Side-chain changes in a minibinder against bee phospholipase A2

The binder covered a largely hydrophobic helical face of bee phospholipase A2, bordered by loops carrying aromatic and charged side chains. It was a 72-residue minibinder that laid two helices across this surface.

Target sequence: MQVVLGSLFLLLLSTSHGWQIRDRIGDNELEERIIYPGTLWCGHGNKSSGPNELGRFKHTDACCRTHDMCPDVMSAGESKHGLTNTASHTRLSCDCDDKFYDCLKNSADTISSYFVGKMYFNLIDTKCYKLEHPVTGCGERTEGRCLHYTVDKSKPKVYQWFDLRKY

Starting binder sequence: GDSPEQARQKRKLRKLIREFSEFMARKLAKAQAKVAAAGGRDPALRAELQEAKDEIVEMERRMARMRRLYLQ

Folding the sequences together gives this model.
Amino acid sequence: MQVVLGSLFLLLLSTSHGWQIRDRIGDNELEERIIYPGTLWCGHGNKSSGPNELGRFKHTDACCRTHDMCPDVMSAGESKHGLTNTASHTRLSCDCDDKFYDCLKNSADTISSYFVGKMYFNLIDTKCYKLEHPVTGCGERTEGRCLHYTVDKSKPKVYQWFDLRKY
Amino acid sequence: GDSPEQARQKRKLRKLIREFSEFMARKLAKAQAKVAAAGGRDPALRAELQEAKDEIVEMERRMARMRRLYLQ
């Protein structure tokens, strides 16, 4: 089995491609990477006994819990709103991702929130979706991402994919 | 060797680990300075310092594991 060096998030470790790790490190390490240690809600899935239980890093875990409860998501391969999520992971409405960003930035658990924020927004390099007038271009770009889209306000809003802010 | 995309992902991960290590060091130093400025005995500030230390230990373990799995 070859180790594949890509995104350090857990889901890439489950593929059989030659460079992606399907390591014999044991199933416990894969499950450990699903949930960020010291939290119950960060990462893939959750370990809580109910929606009100929080882990040791309460502020970060609360941000992840709210993010996990986003009401408008697309699973890998799912089509919704006239879009198809071609990623191998779930993508969310931009409202949820923007709230997640702000939640982490304002968290009192600054170390764990900084790590989670950098992992989600900068390393995974995912996109979010929302209703917006058709995009015509990019007015402001930072490190390969558009932060300010130009739009055609003469046309009705449609669901489209948007870059996330760098954390 | 690495593909161009794999090399790009490794560079992003190395940068992230470096930035995170620097961030943790600054947060620890800030917490230590707060305790010292208050005379060393403030229970709330000492608890804050201990929380930062515990969080850093957890994060260092995670960074070491990421370095081993993805950069070695």

All structures and effects on binding described here were predicted by a model, not measured at the bench. Each variant was made from, and compared with, the best design so far, called the current lead.

The first mutation, M59→V, replaced a methionine in the binder's second helix that rested against target Y36 and F115. Predicted affinity rose, and the variant became the current lead. Valine kept both contacts, while the binder shifted and its Y70 reached target R24. A compact side chain may have seated the helix better against the two rings.

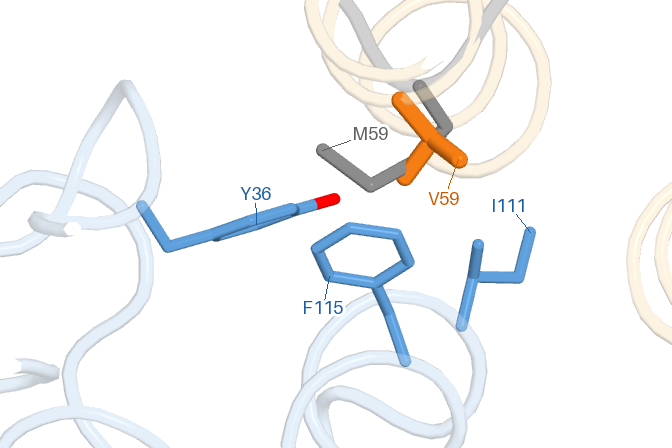
M59→V near target Y36, I111 and F115, with the old side chain in gray, the new one in orange and target residues in blue. Here and below, any dashes link polar atoms that lie close in one sampled model; the text goes by what most predictions agree on, which may be fewer bonds.

Q6→F altered a glutamine early in the first helix that touched target W19. Computed binding stayed about level, and the mutation was left out. The phenylalanine found no lasting partner, so its hydrophobic surface apparently went unused.

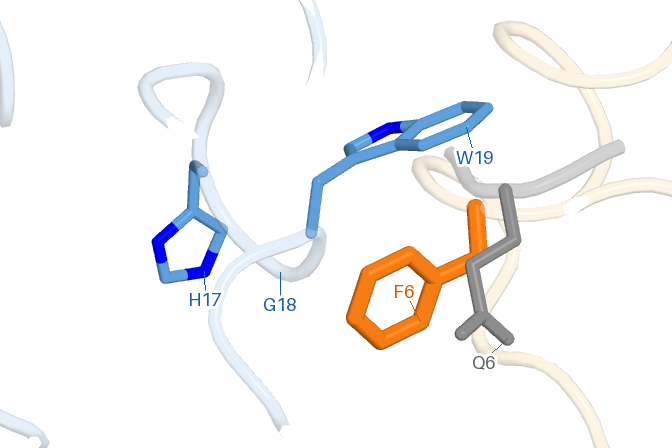
Q6→F with target H17, G18 and W19.

In the first helix, F23→P exchanged a ring that lay against target I111 and Y114. Predicted affinity fell steeply, and the binder could no longer be placed with confidence. Proline removes the ring and disrupts helical hydrogen bonding, and either could have been responsible.

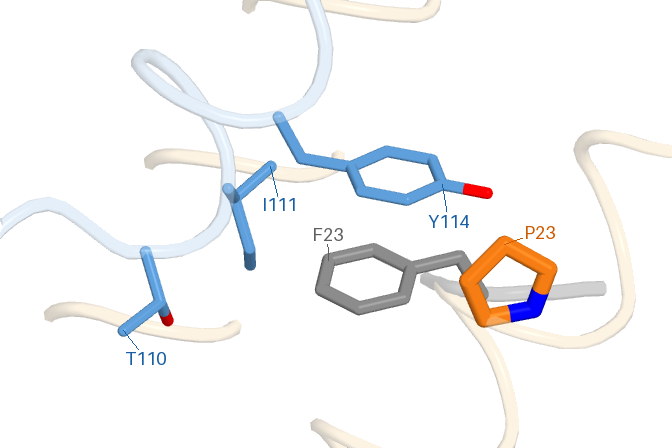
F23→P, overlaid on the earlier pose, with target T110, I111 and Y114.

V59→F put an aromatic ring where the binder's valine met target Y36 and F115. Computed binding went down sharply. No reliable pose emerged, so crowding against the target's rings was only a possible explanation.

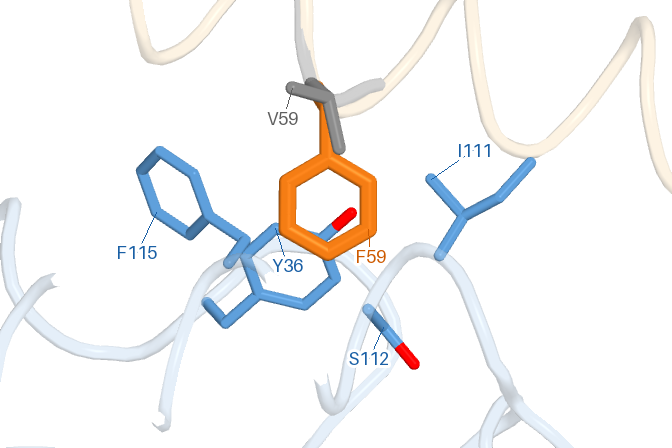
V59→F, overlaid on the earlier pose, with target Y36, I111, S112 and F115.

Near the end of the second helix, Y70→D replaced a tyrosine that touched target R24 and L30 and hydrogen-bonded to the R24 backbone. The mutation was expected to hurt. In a shifted pose, aspartate only grazed target W19 and I21, and was probably too short and polar to stand in for the ring.

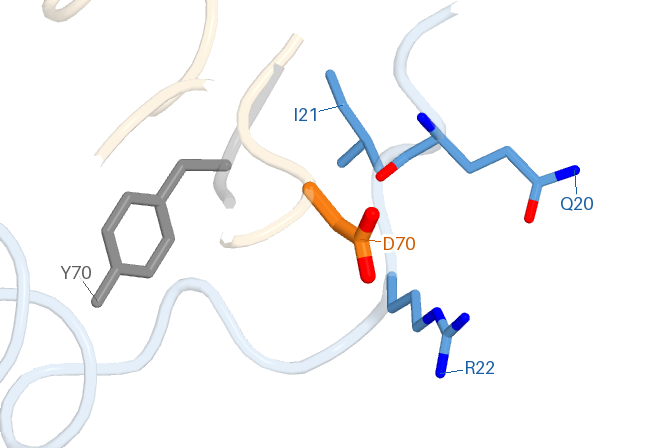
Y70→D, with the earlier binder overlaid on the new pose, near target Q20, I21 and R22.

L16→E placed a charge in the first helix, where leucine contacted target K118 and L123. Predicted affinity was essentially unchanged, and leucine stayed. Glutamate still touched L123 and formed a salt bridge with K118, which may have offset the loss of hydrophobic character.

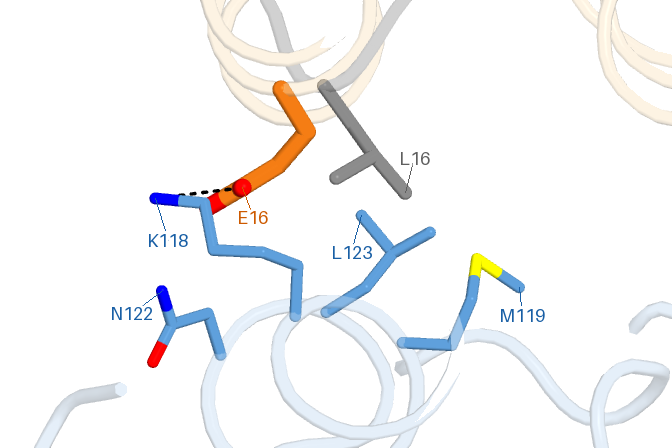
L16→E with target K118, M119, N122 and L123.

One turn along, E19→V removed the binder glutamate that formed a salt bridge with target K118. Computed binding went down. Valine merely brushed target Y114, and as the binder moved, its L16 and I17 gained hydrophobic contacts while its E55 lost some of its own. The charge pair seemed to matter more than the added packing.

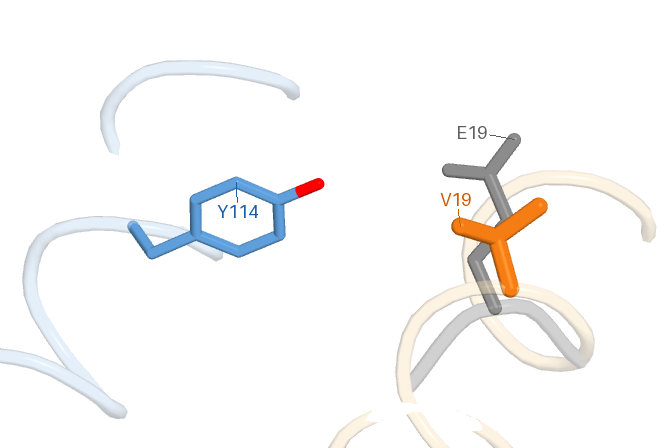
E19→V, with the earlier binder overlaid on the new pose, near target Y114.

V59→W swapped the valine beside target Y36 and F115 for the largest side chain. Predicted affinity fell. Tryptophan lost Y36 and spread over target F57, I111, S112 and F115, and binder D54 parted from target R56. Its bulk probably displaced the helix, although size alone could not explain why phenylalanine had fared worse.

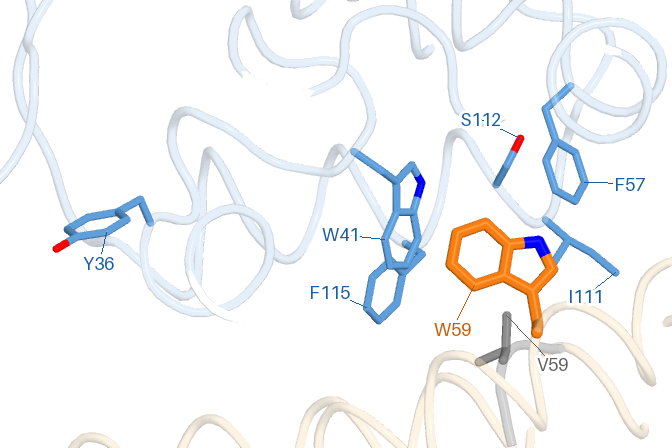
V59→W with target Y36, W41, F57, I111, S112 and F115.

K12→E reversed the charge of a first-helix lysine that leaned on target L123 and hydrogen-bonded to its backbone. This was expected to hurt. Glutamate still touched L123, but the hydrogen bond vanished and the binder took a different pose, plausibly because a carboxylate cannot donate a hydrogen bond to a backbone carbonyl.

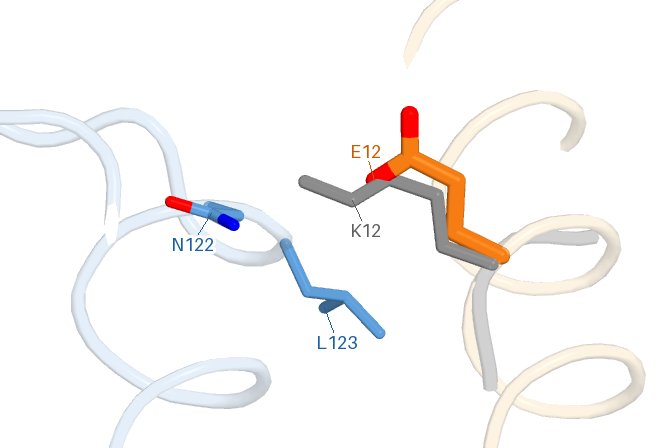
K12→E, with the earlier binder overlaid on the new pose, near target N122 and L123.

E55→Q neutralized a second-helix glutamate that touched target F57 and I111, hydrogen-bonded to S112 and sat near the acidic D109. Computed binding went up, making this the current lead. Glutamine hydrogen-bonded to target D109 and the backbone of I111 and S112, although binder K27 lost its bond to target T110. The amide likely relieved charge repulsion while preserving the side chain's reach.

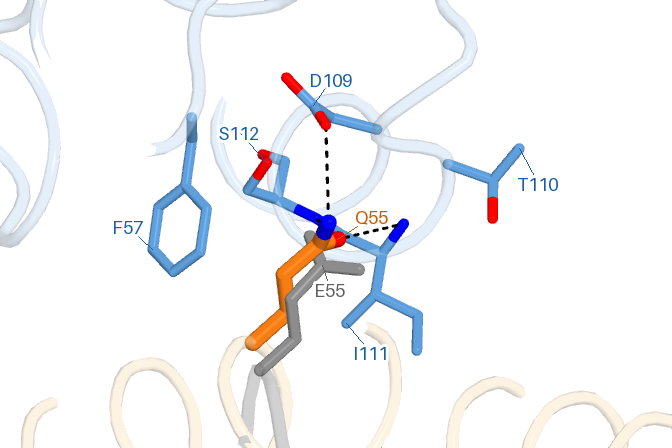
E55→Q with target F57, D109, T110, I111 and S112.

K27→I changed a first-helix lysine lying against target I111. Predicted affinity fell. Isoleucine touched target T110 as well as I111, but binder Q55 lost its hydrogen bond to target D109. The extra hydrophobic contact may not have repaid that loss.

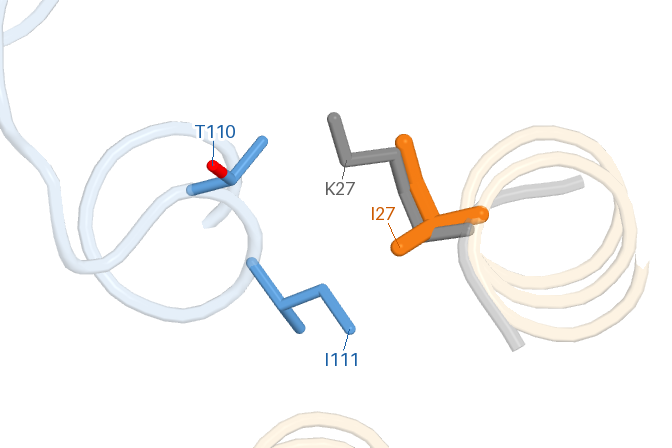
K27→I with target T110 and I111.

Y70→D was tried again in the current lead, where the binder's tyrosine had no stable target partner. Computed binding went down. Aspartate had no partner either, and although the pose shifted, the contacts did not explain the result.

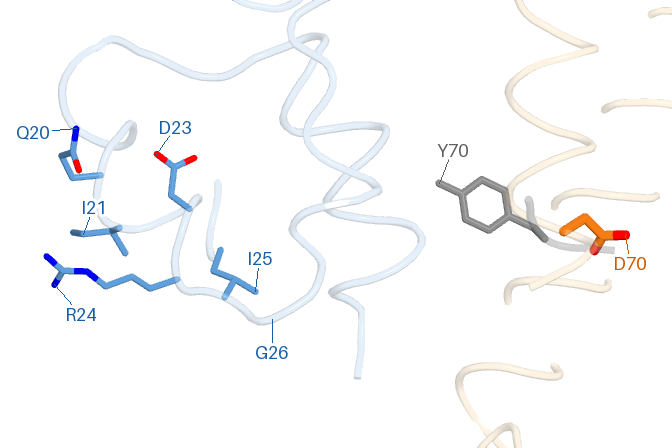
Y70→D with target Q20, I21, D23, R24, I25 and G26.

K12→L replaced a lysine that by now touched target L123, hydrogen-bonded to the N122 and L123 backbone and formed a salt bridge with D125. The change was expected to hurt. Leucine retained only the packing against L123. Together with the glutamate variant, this suggested that the lysine's charged tip mattered.

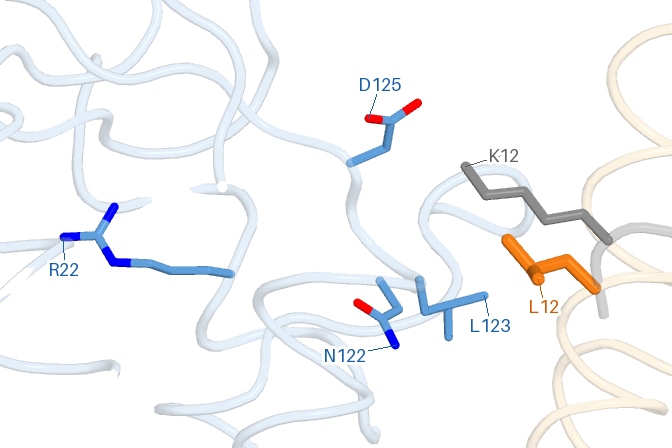
K12→L with target R22, N122, L123 and D125.

F23→V shortened the binder side chain that spanned target I111 and Y114. Predicted affinity fell by a wide margin. Valine reached only Y114, and the binder shifted. Since proline had also fared badly, the broad ring was probably needed to cover both residues.

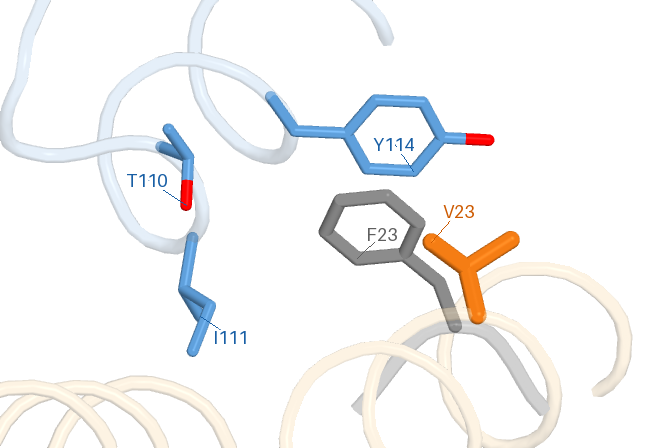
F23→V with target T110, I111 and Y114.

Late in the second helix, R65→I replaced an arginine with no persistent target contact. Computed binding hardly moved, and arginine was retained. Isoleucine also lacked a partner, consistent with a position that contributed little in this pose.

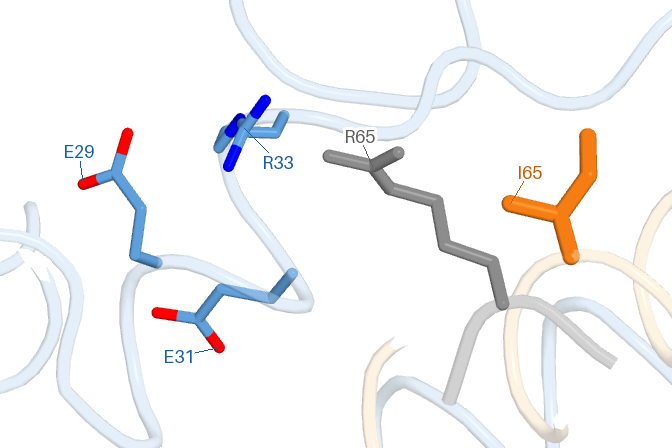
R65→I with target E29, E31 and R33.

F20→Y added a hydroxyl to a first-helix ring set among target Y114, F115, K118 and M119. Computed binding went down heavily. Tyrosine hydrogen-bonded to the target I111 backbone, but binder L16 lost target L123, binder M24 lost I111, and binder Q55 lost its bond to target D109. Accommodating the hydroxyl apparently disturbed both helices.

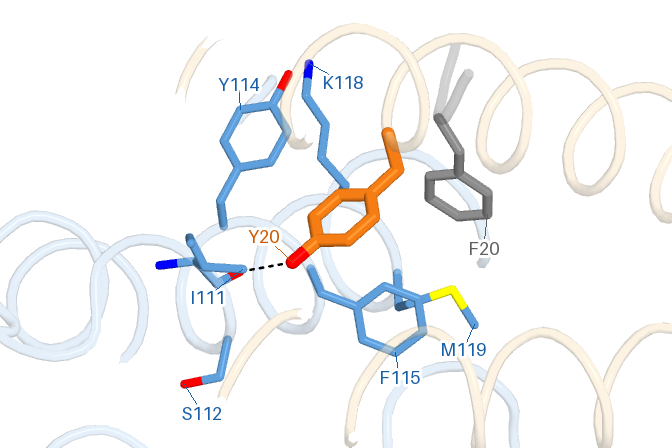
F20→Y with target I111, S112, Y114, F115, K118 and M119.

F20→V put a small branched side chain in place of the same ring, among target Y114, F115, K118 and M119. Predicted affinity rose greatly, and the variant became the current lead. Valine kept all these partners except M119, which binder L16 picked up. Binder M63 also reached target F115, and binder Q55 gained a hydrogen bond to target S112. The smaller residue probably let its neighbors settle onto the target.

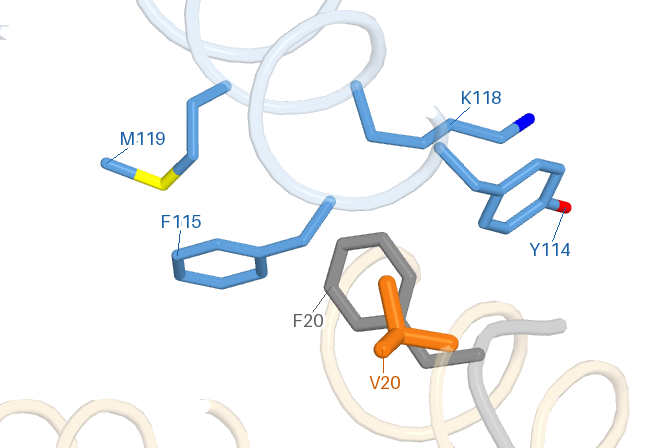
F20→V with target Y114, F115, K118 and M119.

The best design overall combined F20→V, E55→Q and M59→V. Its predicted affinity was far above that of the start, and its interface was modelled with confidence.

Final binder sequence: GDSPEQARQKRKLRKLIREVSEFMARKLAKAQAKVAAAGGRDPALRAELQEAKDQIVEVERRMARMRRLYLQ

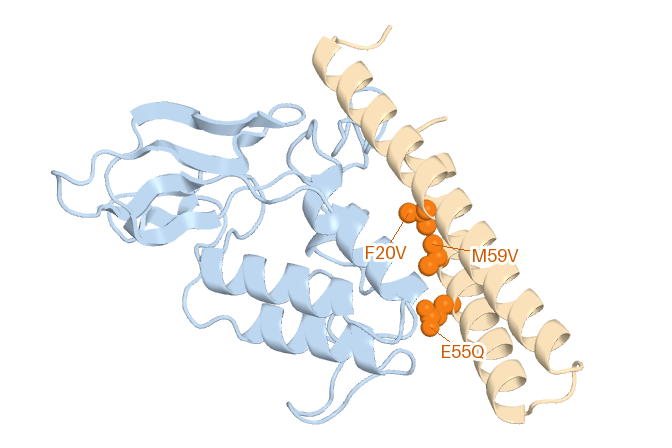
The final complex, with the target in pale blue, the binder in pale orange and the side chains that differ from the start as orange spheres.

The predictions favored a well-fitted hydrophobic core over target I111, Y114, F115 and M119, with valines at binder positions 20 and 59 and a phenylalanine at 23. Around this core, they favored binder K12 facing target D125 and the L123 backbone, binder E19 paired with target K118, and a neutral glutamine at binder position 55 beside target D109 and S112. They also preferred keeping binder K27 and Y70, for less clear reasons, while the substitutions tried at binder positions 6, 16 and 65 made little difference.

On the binder, the predictions argued against aromatic rings at 20 and 59, losing the ring at 23, an acid at 55, and giving up the matched charges at 12 and 19. For computed binding to this surface, side chains that suited the local space and charge counted for more than added hydrophobic bulk.